Mutating a minibinder against exoenzyme S

The target is the mART core domain of secreted exoenzyme S from Pseudomonas aeruginosa.

Target sequence: DGLVKRFGADAEKYLGRQPGGIHSDAEVMALGLYTGIHYADLNRALRQGQELDAGQKLIDQGMSAAFEKSGQAEQVVKTFRGTRGGDAFNAVEEGKVGHDDGYLSTSLNPGVARSFGQGTISTVFGRSGIDVSGISNYKNEKEILYNKETDMRVLLSASDEQGVTRRVLEEAALGE

Starting binder: SISPKLVDKFFEFLDKIDLLDDNREYVEIFLDARAANSDRLLAERMAAFAPEYARRRKERKAARGEPR

Modelled complex:
Amino acid sequence: DGLVKRFGADAEKYLGRQPGGIHSDAEVMALGLYTGIHYADLNRALRQGQELDAGQKLIDQGMSAAFEKSGQAEQVVKTFRGTRGGDAFNAVEEGKVGHDDGYLSTSLNPGVARSFGQGTISTVFGRSGIDVSGISNYKNEKEILYNKETDMRVLLSASDEQGVTRRVLEEAALGE
Amino acid sequence: SISPKLVDKFFEFLDKIDLLDDNREYVEIFLDARAANSDRLLAERMAAFAPEYARRRKERKAARGEPR
């Protein structure tokens, strides 16, 4: 496997961890590597339109395959996301659909989401997220991960008393 | 516009709503009040929503409980 060749033990440590028992070893390792340290450079490259390096391509390919296989949950899942500054949805008018070019990490726990930043705090409704808590070393983050370029409708944006942007996002496919 | 203090209270309660239909209904309260440019309308609708949500949640827990 290319991930084992490129990342060695860093990838292999995730083998045997499964979000629902349907993912291949490559998919599990890609998700694991992402949730470790590789999310930062991968997302930066995706959001800036940069060409991915060989390792990033392998992670991106594995993650894309994982999402294709997972499909959608039977029921809508409510999660939360905090960022230190703005996010990709700053440019999306209320009522309109946009997306983040990178992968979108959310948490079932609003307190955990706020710990990642208080520039923008979003409530996210969707069905296509993968629960990666079984793979991640940071299980207390209760992470639900969304694929890059997942279309989200901005239902509401407002500023709270602290100047934090509060946002409600809904996966656009839910309105189909 | 809606005062930031009411935005705080709105989202504090939104975080607690665990039923999808109730989440959407509650969000619509904010949008309606903002369209009317009325803090008073928002505060009134939030105050009315909270006990109704508690009643709905209690009924749903009873339905999930043991049959009588």

Every structure and binding outcome here comes from prediction, and none has been measured.

Round 1. Problem: The binder's F11 rests on target L156, R166 and V168, while its D15 meets target F80 and forms salt bridges with R114 and R166. Binder K5 grazes target E161, and binder F30 covers target L156 and A158. Do K5F, F11D, D15W and F30Y change its hold? Solution: Yes, the predicted hold is far weaker. No reliable binding position emerges. Putting charge on a greasy patch and removing salt bridges are both plausible causes.

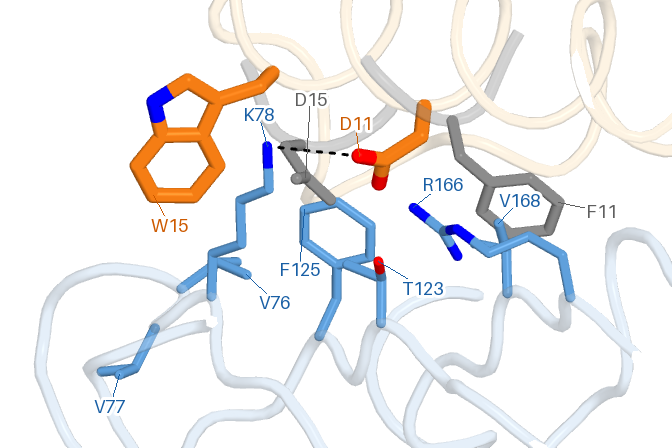
F11D and D15W near target K78, F125 and R166, with the old binder overlaid on the new pose (old side chains gray, new ones orange, target residues blue). In every panel, a dashed line is a polar contact in that particular model; only those that persist from model to model count as bonds in the text.

Round 2. Problem: Binder P4 sits against target D160 and E161, with a backbone hydrogen bond to the latter, and binder L31 skims target E94, L155 and L156. Would P4Y and L31W tighten or loosen the grip? Solution: Loosen it greatly, the prediction says. The tryptophan engages target L155, but the tyrosine loses proline's backbone bond, and binder V7 and F11 shed contacts. The larger rings may displace the first helix.

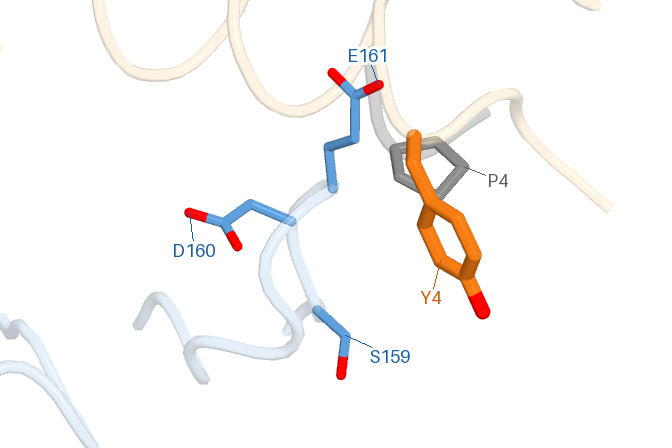
P4Y beside target S159, D160 and E161.

Round 3. Problem: Binder P4 and V7 together line the target stretch from A158 to E161. Is a variant with P4N and V7M worth synthesizing for tighter binding? Solution: No, it is predicted to bind worse. Methionine keeps valine's partners and asparagine hydrogen-bonds to target E161 and Q162, but the backbone-to-backbone bond disappears. Proline's rigidity may help here.

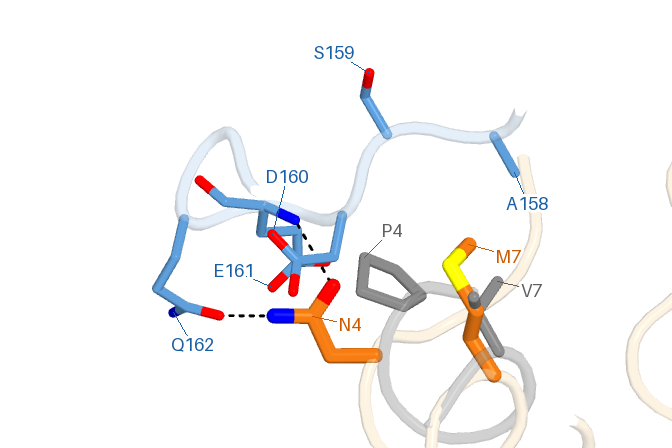
P4N and V7M along target A158 to Q162.

Round 4. Problem: Binder D15 pairs with target R114 and R166, while V27, on the binder's second helix, hardly reaches target L156. Are D15E and V27I likely to strengthen binding? Solution: Yes, predicted binding improves, and this becomes the current lead. Glutamate gives up target R166 but keeps F80 and R114 and adds P110, while isoleucine reaches target V168. Slightly longer side chains may span these gaps better.

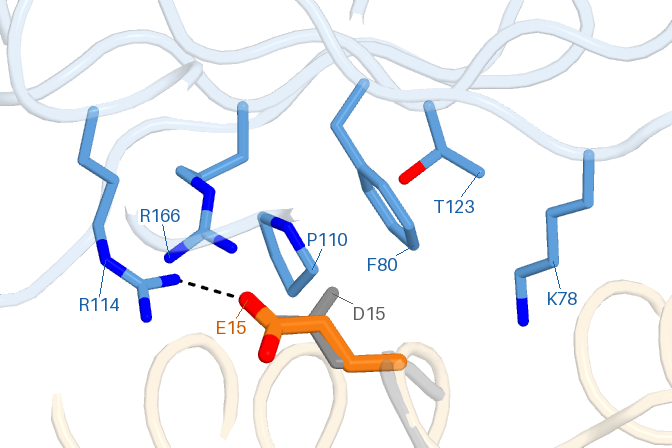
D15E among target F80, P110, R114 and R166.

Round 5. Problem: Binder V7 lies along target A158 to D160, and binder L20 against target V76 and F125. The binder's I17 backbone bonds to target K78, and its R34 engages target E94 and S157. Do V7E, I17W, L20G and R34Y weaken binding? Solution: Yes, predicted binding falls sharply, with no dependable placement. Glycine probably strips away hydrophobic contact, and glutamate may be repelled by target D160.

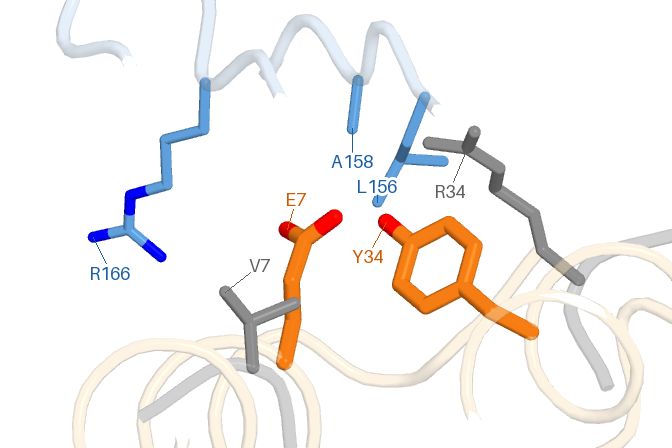
R34Y and V7E with target L156, A158 and R166, the old binder overlaid on the new pose.

Round 6. Problem: Binder K5 touches target E161, and binder F30 covers target L156 and A158. Target K78 bonds to the binder's L14 backbone and brushes its K16. Tighter or looser after K5H, L14D, K16Y and F30S? Solution: Much looser, as modelled. The complex has no trustworthy arrangement. Making two hydrophobic residues polar could undermine both the interface and the binder's fold.

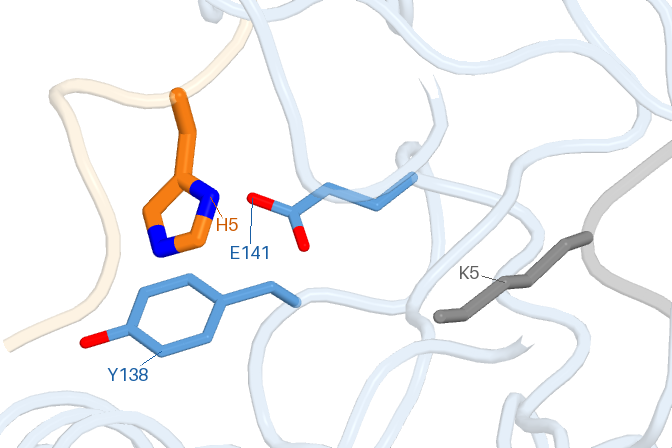
K5H with target Y138 and E141, the old binder overlaid on the new pose.

Round 7. Problem: Binder V7 and D8 face target A158 to E161, binder I27 meets target V168, and binder R34 holds target E94 and S157. If we swap in V7T, D8Y, I27M and R34S, does the binder hold on differently? Solution: Yes, its computed hold is far poorer. Its position is too uncertain for contacts to explain why.

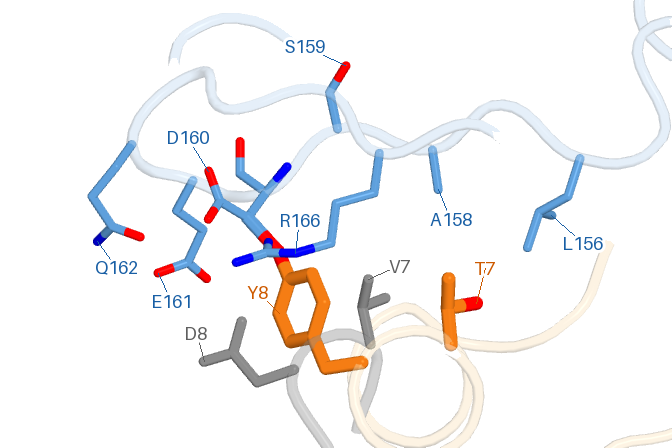
D8Y and V7T near target A158, D160 and E161.

Round 8. Problem: Binder E15 contacts target F80, P110 and R114. The binder's I17 backbone bonds to target K78, its I27 meets target V168, and its R40 has no lasting partner. Would E15D, I17V, I27V and R40E tighten or loosen the grip? Solution: Loosen it, by prediction. Aspartate regains target R166 but loses F80 and P110, while both valines still make contact. Glutamate's reach may matter more than an extra salt bridge.

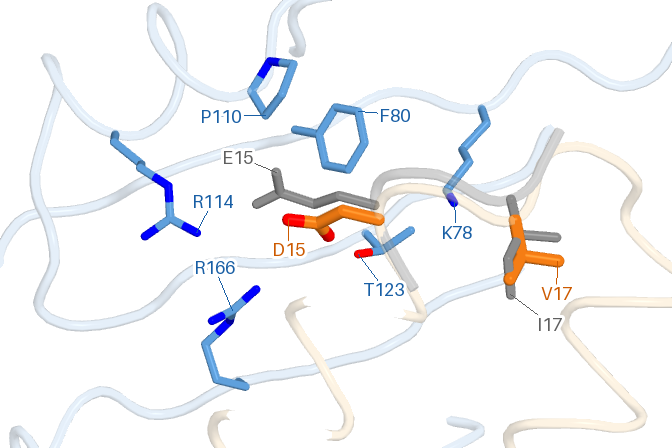
E15D and I17V with target K78, F80, R114 and R166.

Round 9. Problem: Binder D8 sits by the acidic target D160 and E161, and binder F11 spans target L156, R166 and V168. The binder's I17 bonds to target K78, and its L31 lightly brushes the target around L155. Is a D8N, F11V, I17S and L31I variant worth making? Solution: Probably not; predicted binding is about the same, so the current lead stays. Asparagine hydrogen-bonds to target E161 and Q162, valine retains only target R166, and serine preserves the backbone bond. Reduced repulsion may offset lost packing.

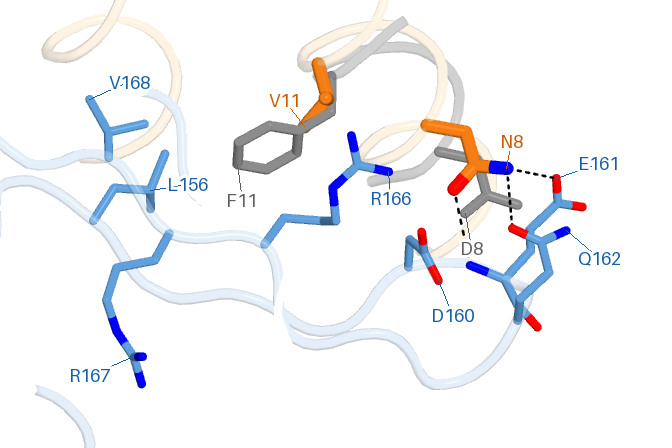
D8N and F11V near target E161, Q162 and R166.

Round 10. Problem: Binder L20 leans on target V76 and F125, binder N23 contacts target K78 and F125, and binder R34 engages target E94 and S157. The binder's E59 makes no regular contact. Are L20Y, N23S, R34Q and E59A likely to strengthen binding? Solution: Yes, modelled binding is stronger, and all four enter the current lead. Tyrosine keeps leucine's partners, adds target L174 and hydrogen-bonds to target E170. Serine stays against target F125, and glutamine hydrogen-bonds to target E94. A ring with a polar tip plausibly suits this mixed surface, though its contribution is not isolated.

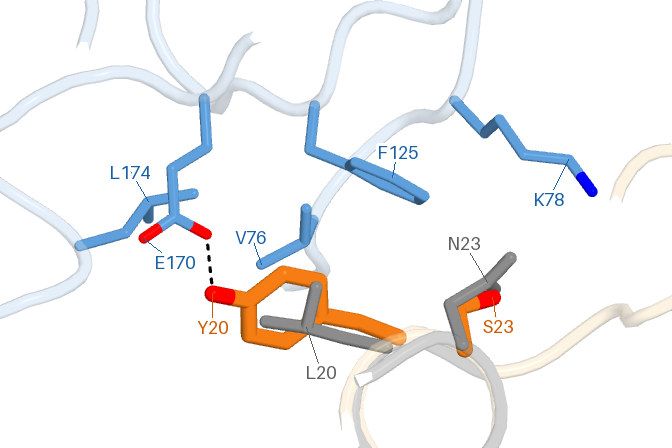
L20Y and N23S with target V76, F125, E170 and L174.

Round 11. Problem: Binder S23 touches target F125, and binder Q34 bonds to target E94. Do S23M and Q34K weaken binding? Solution: Yes, they are predicted to. Yet methionine adds contact with target K78, and lysine forms a salt bridge with target E94, so the contacts do not explain the decline.

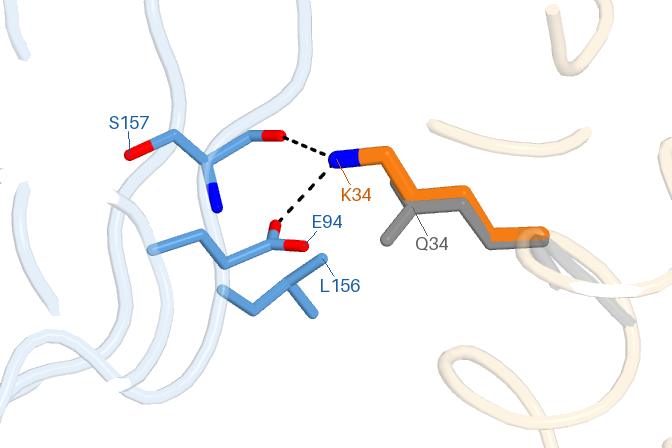
Q34K beside target E94, L156 and S157.

Round 12. Problem: Binder D8 bonds to the backbone of target E161, close to like charges. The binder's K16 grazes target K78, and its L19 and R45 have no consistent target partners. Tighter or looser after D8S, K16E, L19T and R45L? Solution: Slightly tighter in the prediction, making this the current lead. Serine keeps the backbone bond and adds another hydrogen bond to target E161. Removing a negative charge beside an acidic loop probably helps.

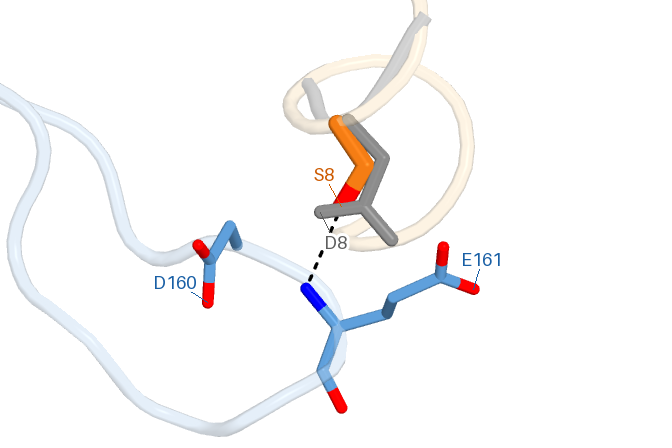
D8S beside target D160 and E161.

Round 13. Problem: Binder K5 skims target E161, and the binder's L14 backbone bonds to target K78. Binder Y20 contacts target V76, F125, E170 and L174, and binder I27 now rests on target L155. Do K5E, L14F, Y20L and I27V change the hold? Solution: Yes, the expected hold is weaker. Phenylalanine adds packing, but leucine loses target E170 and L174, and glutamate approaches the like-charged target E161. Those costs may outweigh the gain.

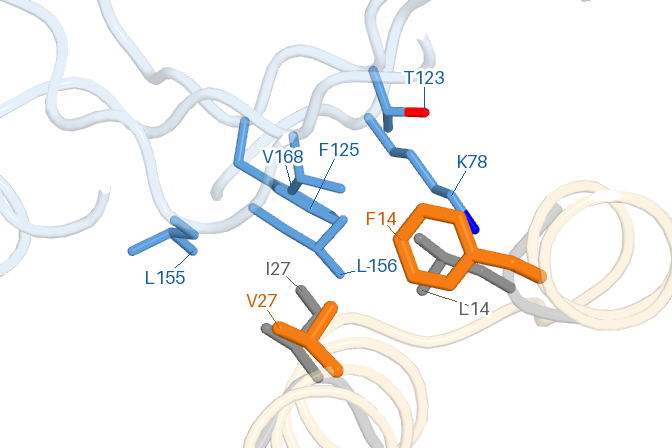
L14F and I27V among target K78, F125, L155 and V168.

Round 14. Problem: Binder F11 covers target L156, R166 and V168, while binder I17, S23 and Q34 meet target K78, F125 and E94, respectively. Would F11D, I17Q, S23V and Q34R tighten or loosen the grip? Solution: Loosen it severely, as computed. Aspartate forms a salt bridge with target R166 but abandons both hydrophobic partners, while the other positions keep theirs. Valine lost the same two in round 9 without a net penalty, so the charge itself may be costly.

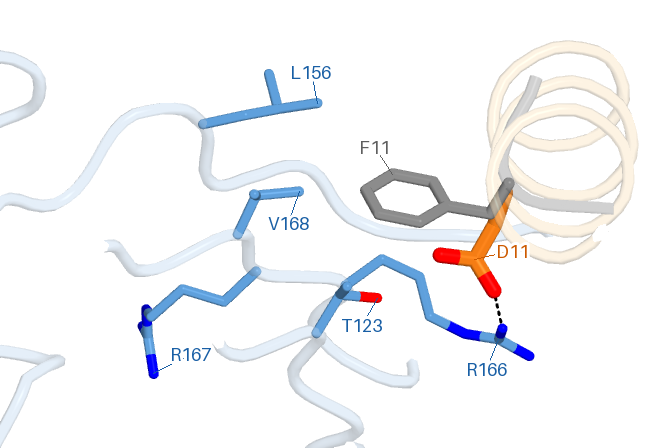
F11D near target L156, R166 and V168.

Round 15. Problem: Binder S8 bonds to target E161, and binder L14 to target K78. Binder E15 reaches target K78, F80, P110 and R114, and binder Y20 spans target V76, F125, E170 and L174. Is an S8D, L14F, E15D and Y20L variant worth synthesizing? Solution: No, it is predicted to bind far worse. Negative charge returns beside the target's acidic loop, and the shortened side chains lose target F80, E170 and L174. Phenylalanine's added packing apparently cannot compensate.

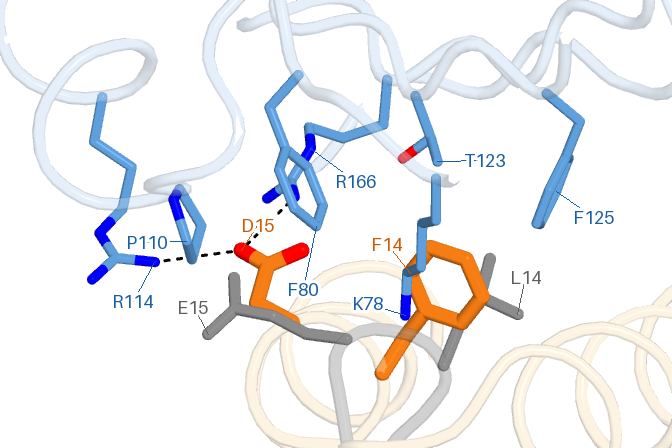
E15D and L14F among target K78, F80, R114 and F125.

The best design is the round 12 lead, predicted to bind far better than the start. It carries D8S, D15E, K16E, L19T, L20Y, N23S, V27I, R34Q, R45L and E59A.

Final binder: SISPKLVSKFFEFLEEIDTYDDSREYIEIFLDAQAANSDRLLAELMAAFAPEYARRRKARKAARGEPR

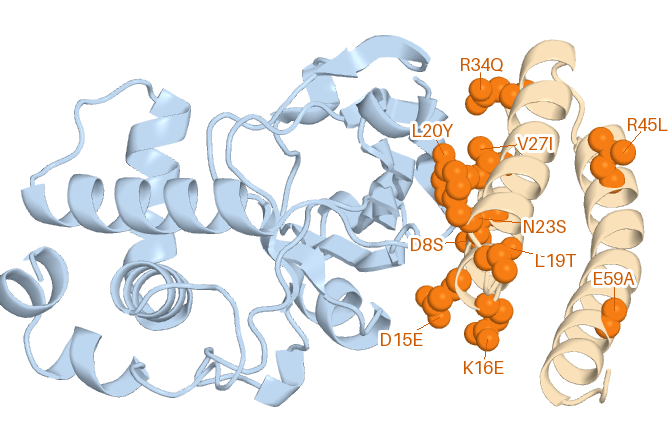
The final complex, with the target pale blue, the binder pale orange and side chains that differ from the start as orange spheres.

What does this target want? Mutations came in groups, so single-position preferences are inferences. On the binder's first helix, the predictions favor P4 and V7 against target A158 to E161, and a neutral hydrogen-bonding residue at position 8. They also favor a hydrophobic residue at 11, and a glutamate at 15 that reaches target F80, P110 and R114. Target K78 is held through the binder's backbone at 14, 15 and 17.

On the second helix, they favor tyrosine at 20, a small residue at 23, isoleucine at 27 and glutamine at 34. Every lead also keeps binder R24 paired with target E170, and binder F30 over target L156 and A158.

The predictions argue against acidic side chains facing target D160 and E161, charge at binder position 11, replacing binder P4, and stripping hydrophobic side chains from the interface. An extra salt bridge alone is no assurance of tighter predicted binding.